# Reading an antibody interface on RelE, mutant by mutant

The target is RelE, the mRNA-cleaving toxin of the bacterial RelBE toxin-antitoxin system: MVVQYNKKFLKDLSSLPKKDRDKIENFVFDEINQYNSSSEINKLEKLSGYQHYYKIRFGNFRIGIKLENESLTFERVLHRKEIYKLFP

The starting binder is an antibody Fv: VH: EVQLVESGGGLVRPGRSLRLSCTVSGFTLSYFAMSWVRQAPGKGLEWISFILSGRNGGTKEYAASVKGRFTISRDDSKNIAYLQMNSLKTEDTAVYYCTRLDYGIDEDGPSYYIDVWGQGTTVTVSS VL: DIQMTQSPSSLSASVGDRVTITCRTSQDISYYLAWYQQKPGKAPKLLIFDADILHTGVPSRFSGSGSGTVFTLTISSLQPEDFAAYYCQQGAGNSITFGQGTRLEIK

Co-folded model of the target and the binder:
Amino acid sequence: MVVQYNKKFLKDLSSLPKKDRDKIENFVFDEINQYNSSSEINKLEKLSGYQHYYKIRFGNFRIGIKLENESLTFERVLHRKEIYKLFP
Amino acid sequence: EVQLVESGGGLVRPGRSLRLSCTVSGFTLSYFAMSWVRQAPGKGLEWISFILSGRNGGTKEYAASVKGRFTISRDDSKNIAYLQMNSLKTEDTAVYYCTRLDYGIDEDGPSYYIDVWGQGTTVTVSS
Amino acid sequence: DIQMTQSPSSLSASVGDRVTITCRTSQDISYYLAWYQQKPGKAPKLLIFDADILHTGVPSRFSGSGSGTVFTLTISSLQPEDFAAYYCQQGAGNSITFGQGTRLEIK
């Protein structure tokens, strides 16, 4: 599985509150590497209405993901009230 | 267009069995948790069962009112979910809705809401 | 199990009125509460999820609020098509529970 990070995701991440940012950073930079395929990631939820798009929940925040052919790109991380308007 | 179409409802006598089917279209079933909700005539909504996706272990849960009598299942290759209803009672008389769940896991545990409902199929259990 | 209590159980109102329906839970469910509308003879439909997020295509006169154990659905100016039954639903843990419903009738 290939993991990539959109520039918008990194910018979004830098603006999060420290507690939420620390938890999310641990997942996206460390824990994600423990998975061999996307099917192993139980936190990964399909985004309804979009073929290649998924989300992951972290408290009040949502990580927006694009997944194609085992290429997983972290696209956005936004507050739950905002992600459904702006992502994909 | 996302659609859930229930079938298999009908009139049956108490003690008998019935199998409901839910055929889905417009989305890939294997990505989603599915659920059944019923509504007795003139009554409110009652959740019956859910089944999680394979990514989430395929876990099944049941309401106490049906546990041991009903079995939820899925065939992702056919895009069909099922509800096997055994030992039917008159109080099982209801419209049965197939539903799709938006299911998520966070640090505090799982959460669910229903984002798509089927049209319902009527089950009448009467002697 | 988490118990859900809606108030009022029934309500009469006029077109143009502002209406508030309350849902109380026996346990803290954070913001994991949804609201559904059901018209006679029809399947329910999703109005609001995660307490205050409006589902796609739902008119902006609908809004939700609350967290923890008390939640409200508000319709800011009733339209003729809003006369229906309304249900809250909790989805925390390993079960799903609905409120008993609120029937909104034309006065």

Binder residues carry H: or L: for the heavy or light chain, numbered sequentially along each. Unprefixed residues belong to RelE.

The site spans a loop region from Ile41 to Ser48, strands bearing Lys55, Arg57 and Arg62, and a patch of Arg80, Lys81 and Tyr84, with Lys23 on a helix. Every structure here is computed, and every verdict on binding comes from those models rather than from measurement. Each mutant is built on and compared with the working design, the best so far.

## CDR-H3 and Lys23

What does H:I105Y/H:E107D do to CDR-H3?

Prediction: The effect is strongly negative. H:Ile105 only grazes Asn42, Lys43, Glu45 and Arg57, while H:Glu107 packs against Lys23 and forms a salt bridge with it. The mutant has no reliable binding pose, and this pair alone cannot show which mutation is responsible.

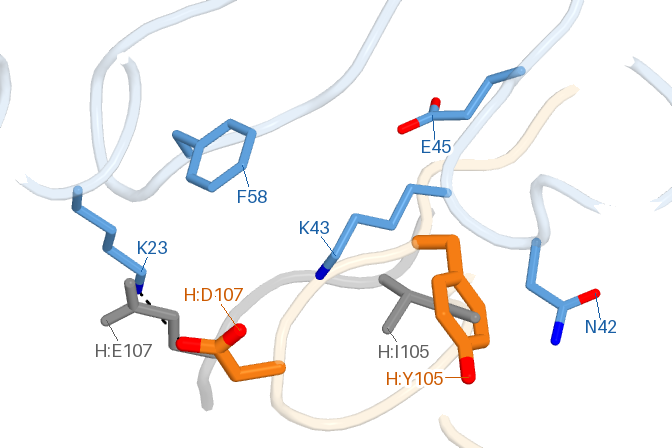
H:I105Y/H:E107D near Lys23, Asn42, Lys43 and Glu45, with old side chains in gray, new ones in orange and target residues in blue. In every panel, a dashed line is a polar contact in that particular model; the description keeps to bonds found in a majority of the models.

What about H:E107D alone?

Prediction: It strengthens binding and joins the working design. The shorter acid gives up packing on Lys23 but keeps the salt bridge. New hydrogen bonds link the H:Ile105 backbone to Lys43 and H:Asp106 to the Gly59 backbone, suggesting a better-seated loop. This points to the bulky H:Tyr105 as the previous mutant's problem.

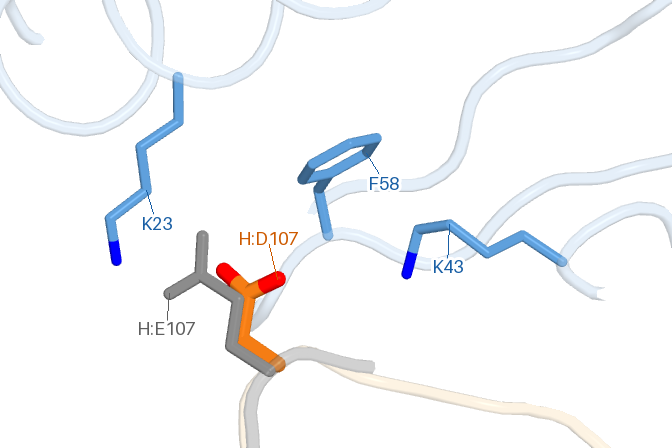
H:E107D with Lys23, Lys43 and Phe58.

## Around the lysines and arginines

How does L:D52S, in CDR-L2, fare?

Prediction: Binding weakens sharply. L:Asp52 forms salt bridges with both Arg80 and Lys81, which neutral serine cannot do. The model no longer settles on a pose, suggesting that this charge pairing anchors the light chain.

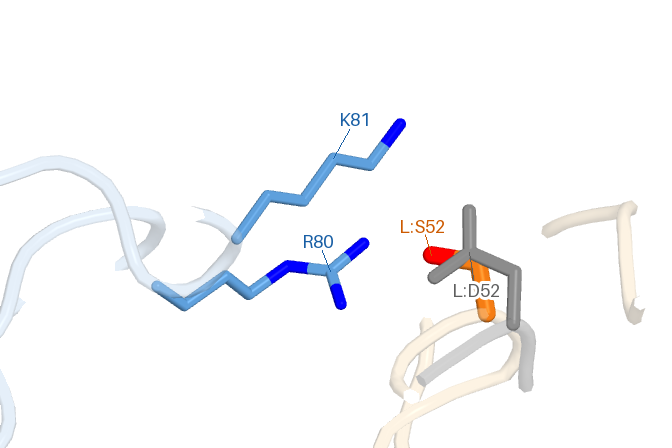
L:D52S beside Arg80 and Lys81.

What happens with H:F32S in CDR-H1?

Prediction: The effect is large and negative. The H:Phe32 ring rests against Lys46 and Ser48. Small, polar serine probably cannot replace that surface, and no dependable pose emerges.

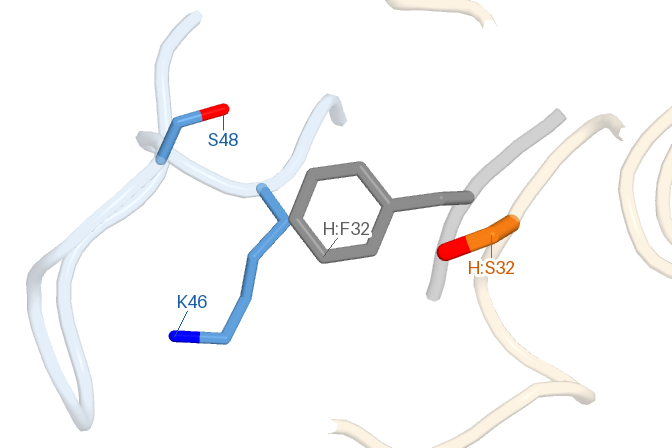
H:F32S beside Lys46 and Ser48.

How does CDR-H3 respond to H:Y103K?

Prediction: Binding is much weaker, with no trustworthy pose. H:Tyr103 merely brushes Glu45 and Arg57, so its contacts explain little. The ring may support the loop, or the new positive charge may be unwelcome near Arg57.

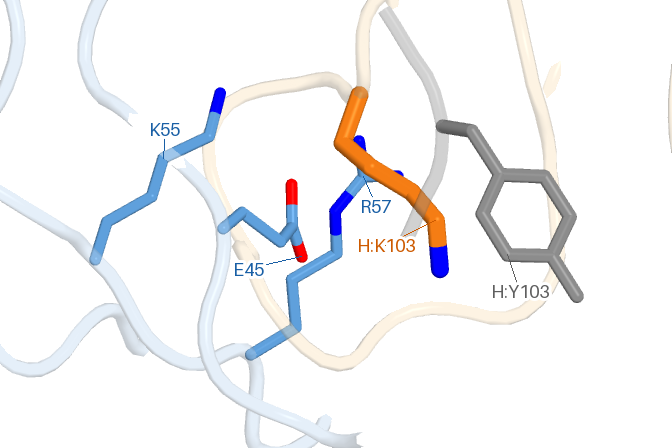
H:Y103K overlaid on the earlier design's pose, with Glu45, Lys55 and Arg57.

What comes of pairing CDR-H3 and CDR-L1 mutations in H:S111D/L:Y31F?

Prediction: The effect is positive, and both are carried forward. H:Asp111 turns serine's hydrogen bond with Arg57 into a salt bridge. L:Phe31, lacking tyrosine's hydroxyl, loses hydrogen bonds to Arg62 and the Gly59 backbone but packs on Gly59 and Arg80. H:Ile105 also gains packing on Lys43. The added charge pair is a plausible reason, though neither mutation is tested alone.

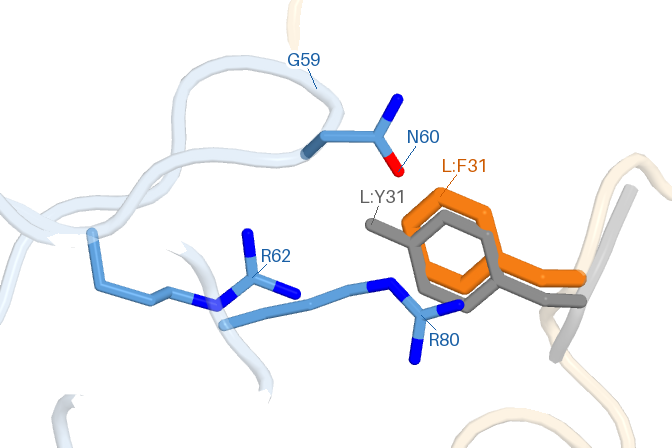
L:Y31F with Gly59, Asn60, Arg62 and Arg80.

## The Asn42 loop

What does H:I105K do in CDR-H3?

Prediction: It weakens binding severely, leaving the pose unresolved. H:Ile105 now packs on Asn42 and Lys43, and its backbone hydrogen-bonds to Lys43. Lysine could add repulsion, but uncharged tyrosine also fares poorly here, so isoleucine's compact, hydrophobic shape may be what matters.

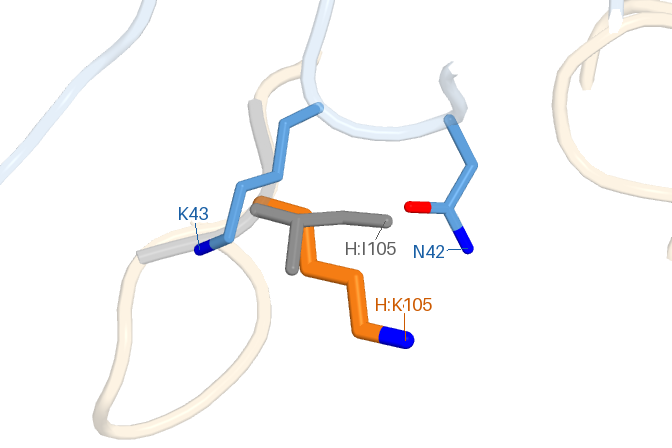
H:I105K beside Asn42 and Lys43.

And H:N56A, in CDR-H2?

Prediction: The effect is strongly negative. H:Asn56 hydrogen-bonds to the Asn42 backbone, which alanine's methyl group cannot do. The mutant finds no convincing pose, so this small polar contact may help position the loop.

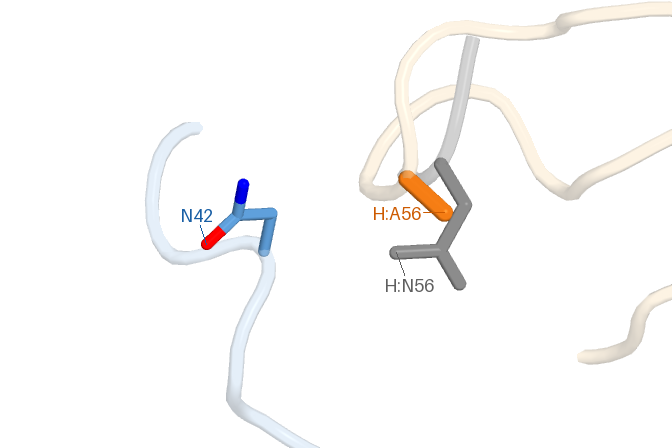
H:N56A beside Asn42.

## Ser48 and the Arg80 patch

How does H:R100H/L:I53Y, in CDR-H3 and CDR-L2, compare?

Prediction: Binding weakens greatly, and the pose becomes uncertain. H:Arg100 hydrogen-bonds to Ser48, while L:Ile53 nestles against Arg80, Lys81 and Tyr84. Histidine may fall short of the first contact, or tyrosine may crowd the second; the two cannot be separated.

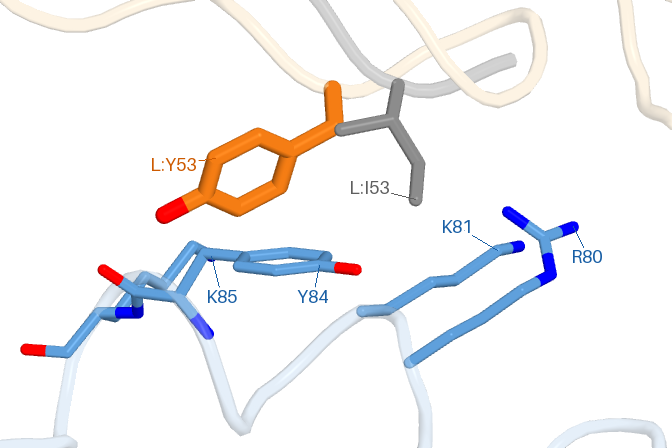
L:I53Y with Arg80, Lys81, Tyr84 and Lys85.

What follows from lengthening a CDR-L2 acid with L:D50E?

Prediction: The effect is about neutral, so the working design keeps L:Asp50. Glutamate preserves the Arg62 salt bridge and the backbone hydrogen bond to Arg80, and adds a salt bridge and packing with Arg80. L:Tyr32 gains packing on Arg57, but H:Asp111 loses its salt bridge there. The gains and the loss appear to cancel.

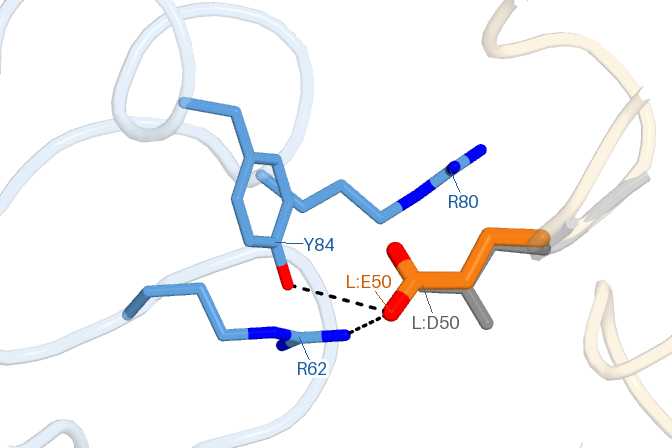
L:D50E with Arg62, Arg80 and Tyr84.

What if CDR-H1 takes H:F32L?

Prediction: The effect is heavily negative. Where phenylalanine packs on Lys46 and Ser48, leucine only skims Lys46, and new packing of H:Asp107 on Phe58 does not compensate. Together with the serine mutant, this suggests the position needs the ring's size and flat face, beyond hydrophobicity alone.

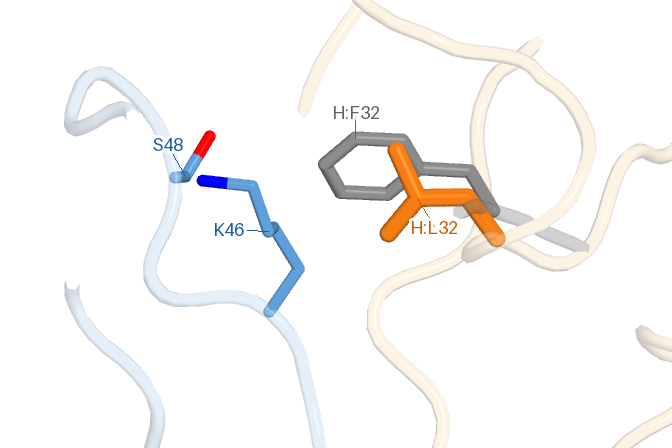
H:F32L beside Lys46 and Ser48.

## Contacts with the target backbone

How does H:R55V play out in CDR-H2?

Prediction: Binding is far weaker, with no well-defined pose. H:Arg55 hydrogen-bonds to the backbone of Ser38 and Ile41 and lies along Ile41, Asn42 and Leu44. Valine has neither the reach nor the side-chain donors, which likely explains the loss.

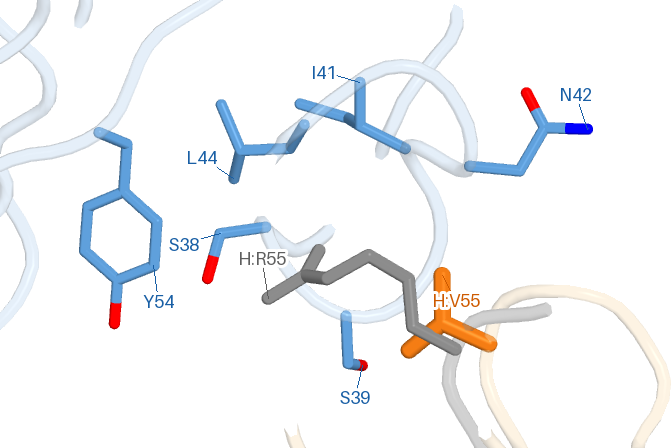
H:R55V with Ser38, Ser39, Ile41, Asn42 and Leu44.

What does swapping acid for amide with H:D106N do in CDR-H3?

Prediction: It strengthens binding and enters the working design. Asparagine keeps the Arg57 packing and the hydrogen bond to the Gly59 backbone, and now packs on Gly59 too. H:Asp107 gains Phe58 packing and a hydrogen bond to the Gly59 backbone, and H:Asp111 forms a salt bridge with Arg62, although H:Ile105 loses its Lys43 packing. H:Asp106 had no salt bridge, so removing its charge may let this acidic loop settle at little cost.

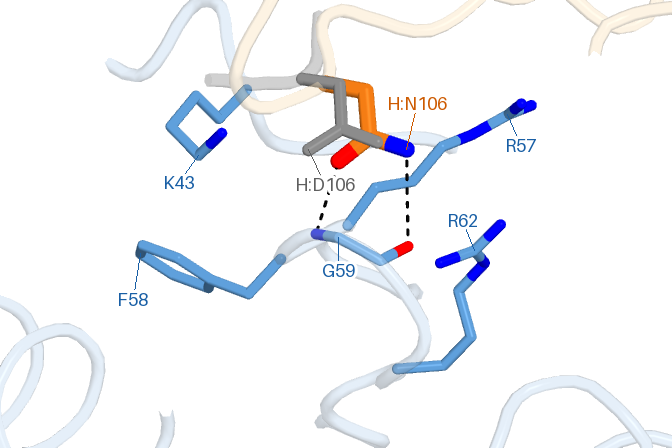
H:D106N with Arg57, Phe58, Gly59 and Arg62.

## CDR-H1 and the light chain

How does H:F32L behave in this updated background?

Prediction: Again the effect is strongly negative. H:Phe32 here packs on Ser48, whereas leucine holds no lasting contact with RelE. The preference for the ring persists across both backgrounds.

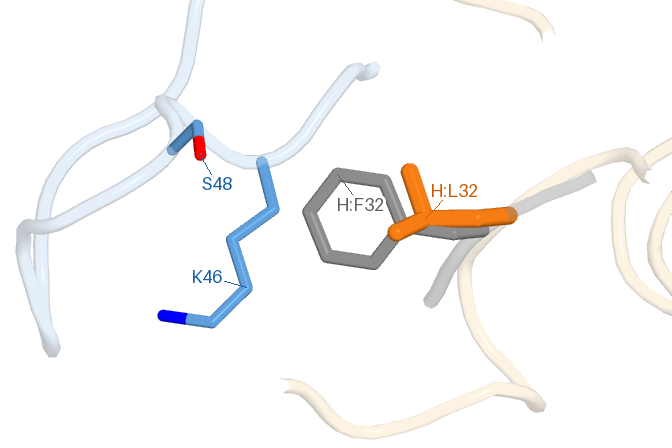
H:F32L in the updated design, with Lys46 and Ser48.

What about H:Y31D, one position earlier?

Prediction: The effect is positive, and the mutation is kept. Aspartate packs on Lys46 as tyrosine did, and H:Asp111 gains packing on Arg57. No salt bridge with Lys46 appears, so the contacts explain the gain only partly; general attraction to a basic surface may contribute.

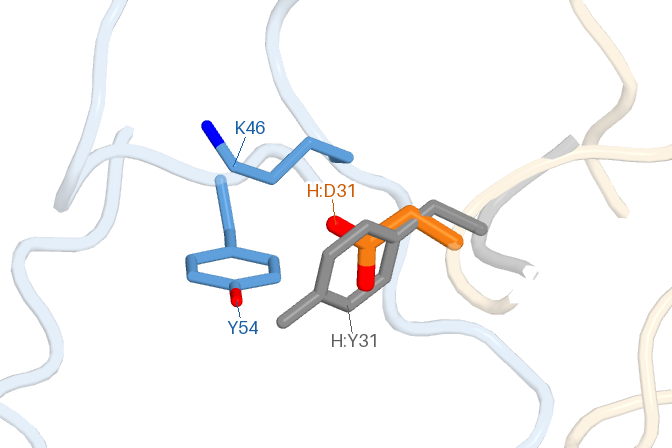
H:Y31D with Lys46 and Tyr54.

What does L:F49Y/L:D50Y do where the framework meets CDR-L2?

Prediction: It weakens binding markedly, and no credible pose remains. L:Phe49 packs on Tyr84, while L:Asp50 pairs with Arg62 and hydrogen-bonds through its backbone to Arg80. Since glutamate is tolerated at L:50, replacing the acid with a bulky ring is a reasonable suspect, but L:F49Y may also contribute.

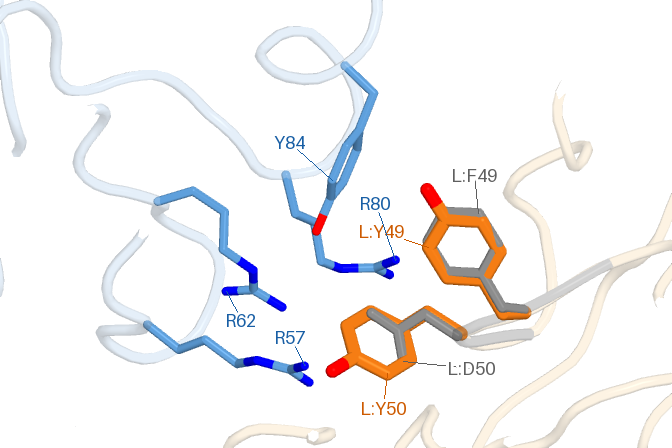
L:F49Y/L:D50Y overlaid on the earlier design's pose, with Arg57, Arg62, Arg80 and Tyr84.

## What RelE wants from a binder

The best design carries H:Y31D/H:D106N/H:E107D/H:S111D/L:Y31F. It has a confidently modelled interface and is predicted to bind far more strongly than the start.

Its sequence is: VH: EVQLVESGGGLVRPGRSLRLSCTVSGFTLSDFAMSWVRQAPGKGLEWISFILSGRNGGTKEYAASVKGRFTISRDDSKNIAYLQMNSLKTEDTAVYYCTRLDYGINDDGPDYYIDVWGQGTTVTVSS VL: DIQMTQSPSSLSASVGDRVTITCRTSQDISFYLAWYQQKPGKAPKLLIFDADILHTGVPSRFSGSGSGTVFTLTISSLQPEDFAAYYCQQGAGNSITFGQGTRLEIK

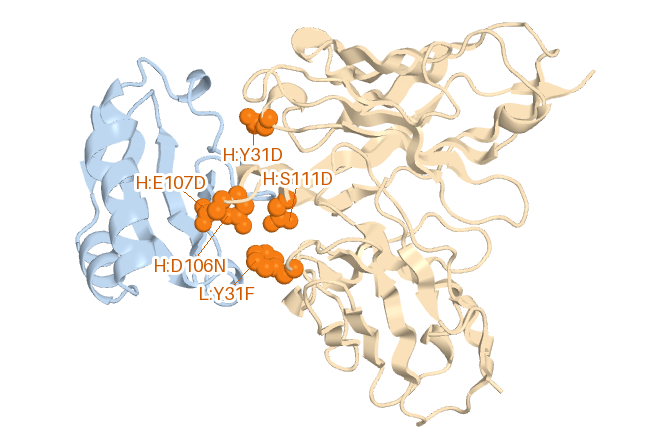
The final complex, with RelE in pale blue, the binder in pale orange and side chains that differ from the start as orange spheres.

The predictions favor acids placed against RelE's basic residues: H:Asp107 at Lys23, H:Asp111 at Arg57, L:Asp52 at Arg80 and Lys81, and either acid at L:50 for Arg62. H:Asp102, never mutated, also pairs with Lys55 and Arg57. Aspartate is preferred to tyrosine at H:31, but neutral asparagine beats aspartate at H:106, so negative charge does not help everywhere.

They also favor H:Arg55 and H:Asn56 for hydrogen bonds to the target backbone, the H:Phe32 ring against Lys46 and Ser48, compact H:Ile105 by Asn42, and tyrosine retained at H:103. H:Arg100, L:Phe31, L:Phe49 and L:Ile53 complete the interface, though none is tested individually.

The models argue against shrinking H:Phe32, removing the polar side chains at H:55 and H:56, neutralizing L:Asp52, placing lysine at H:103 or H:105, and putting a bulky ring at H:105.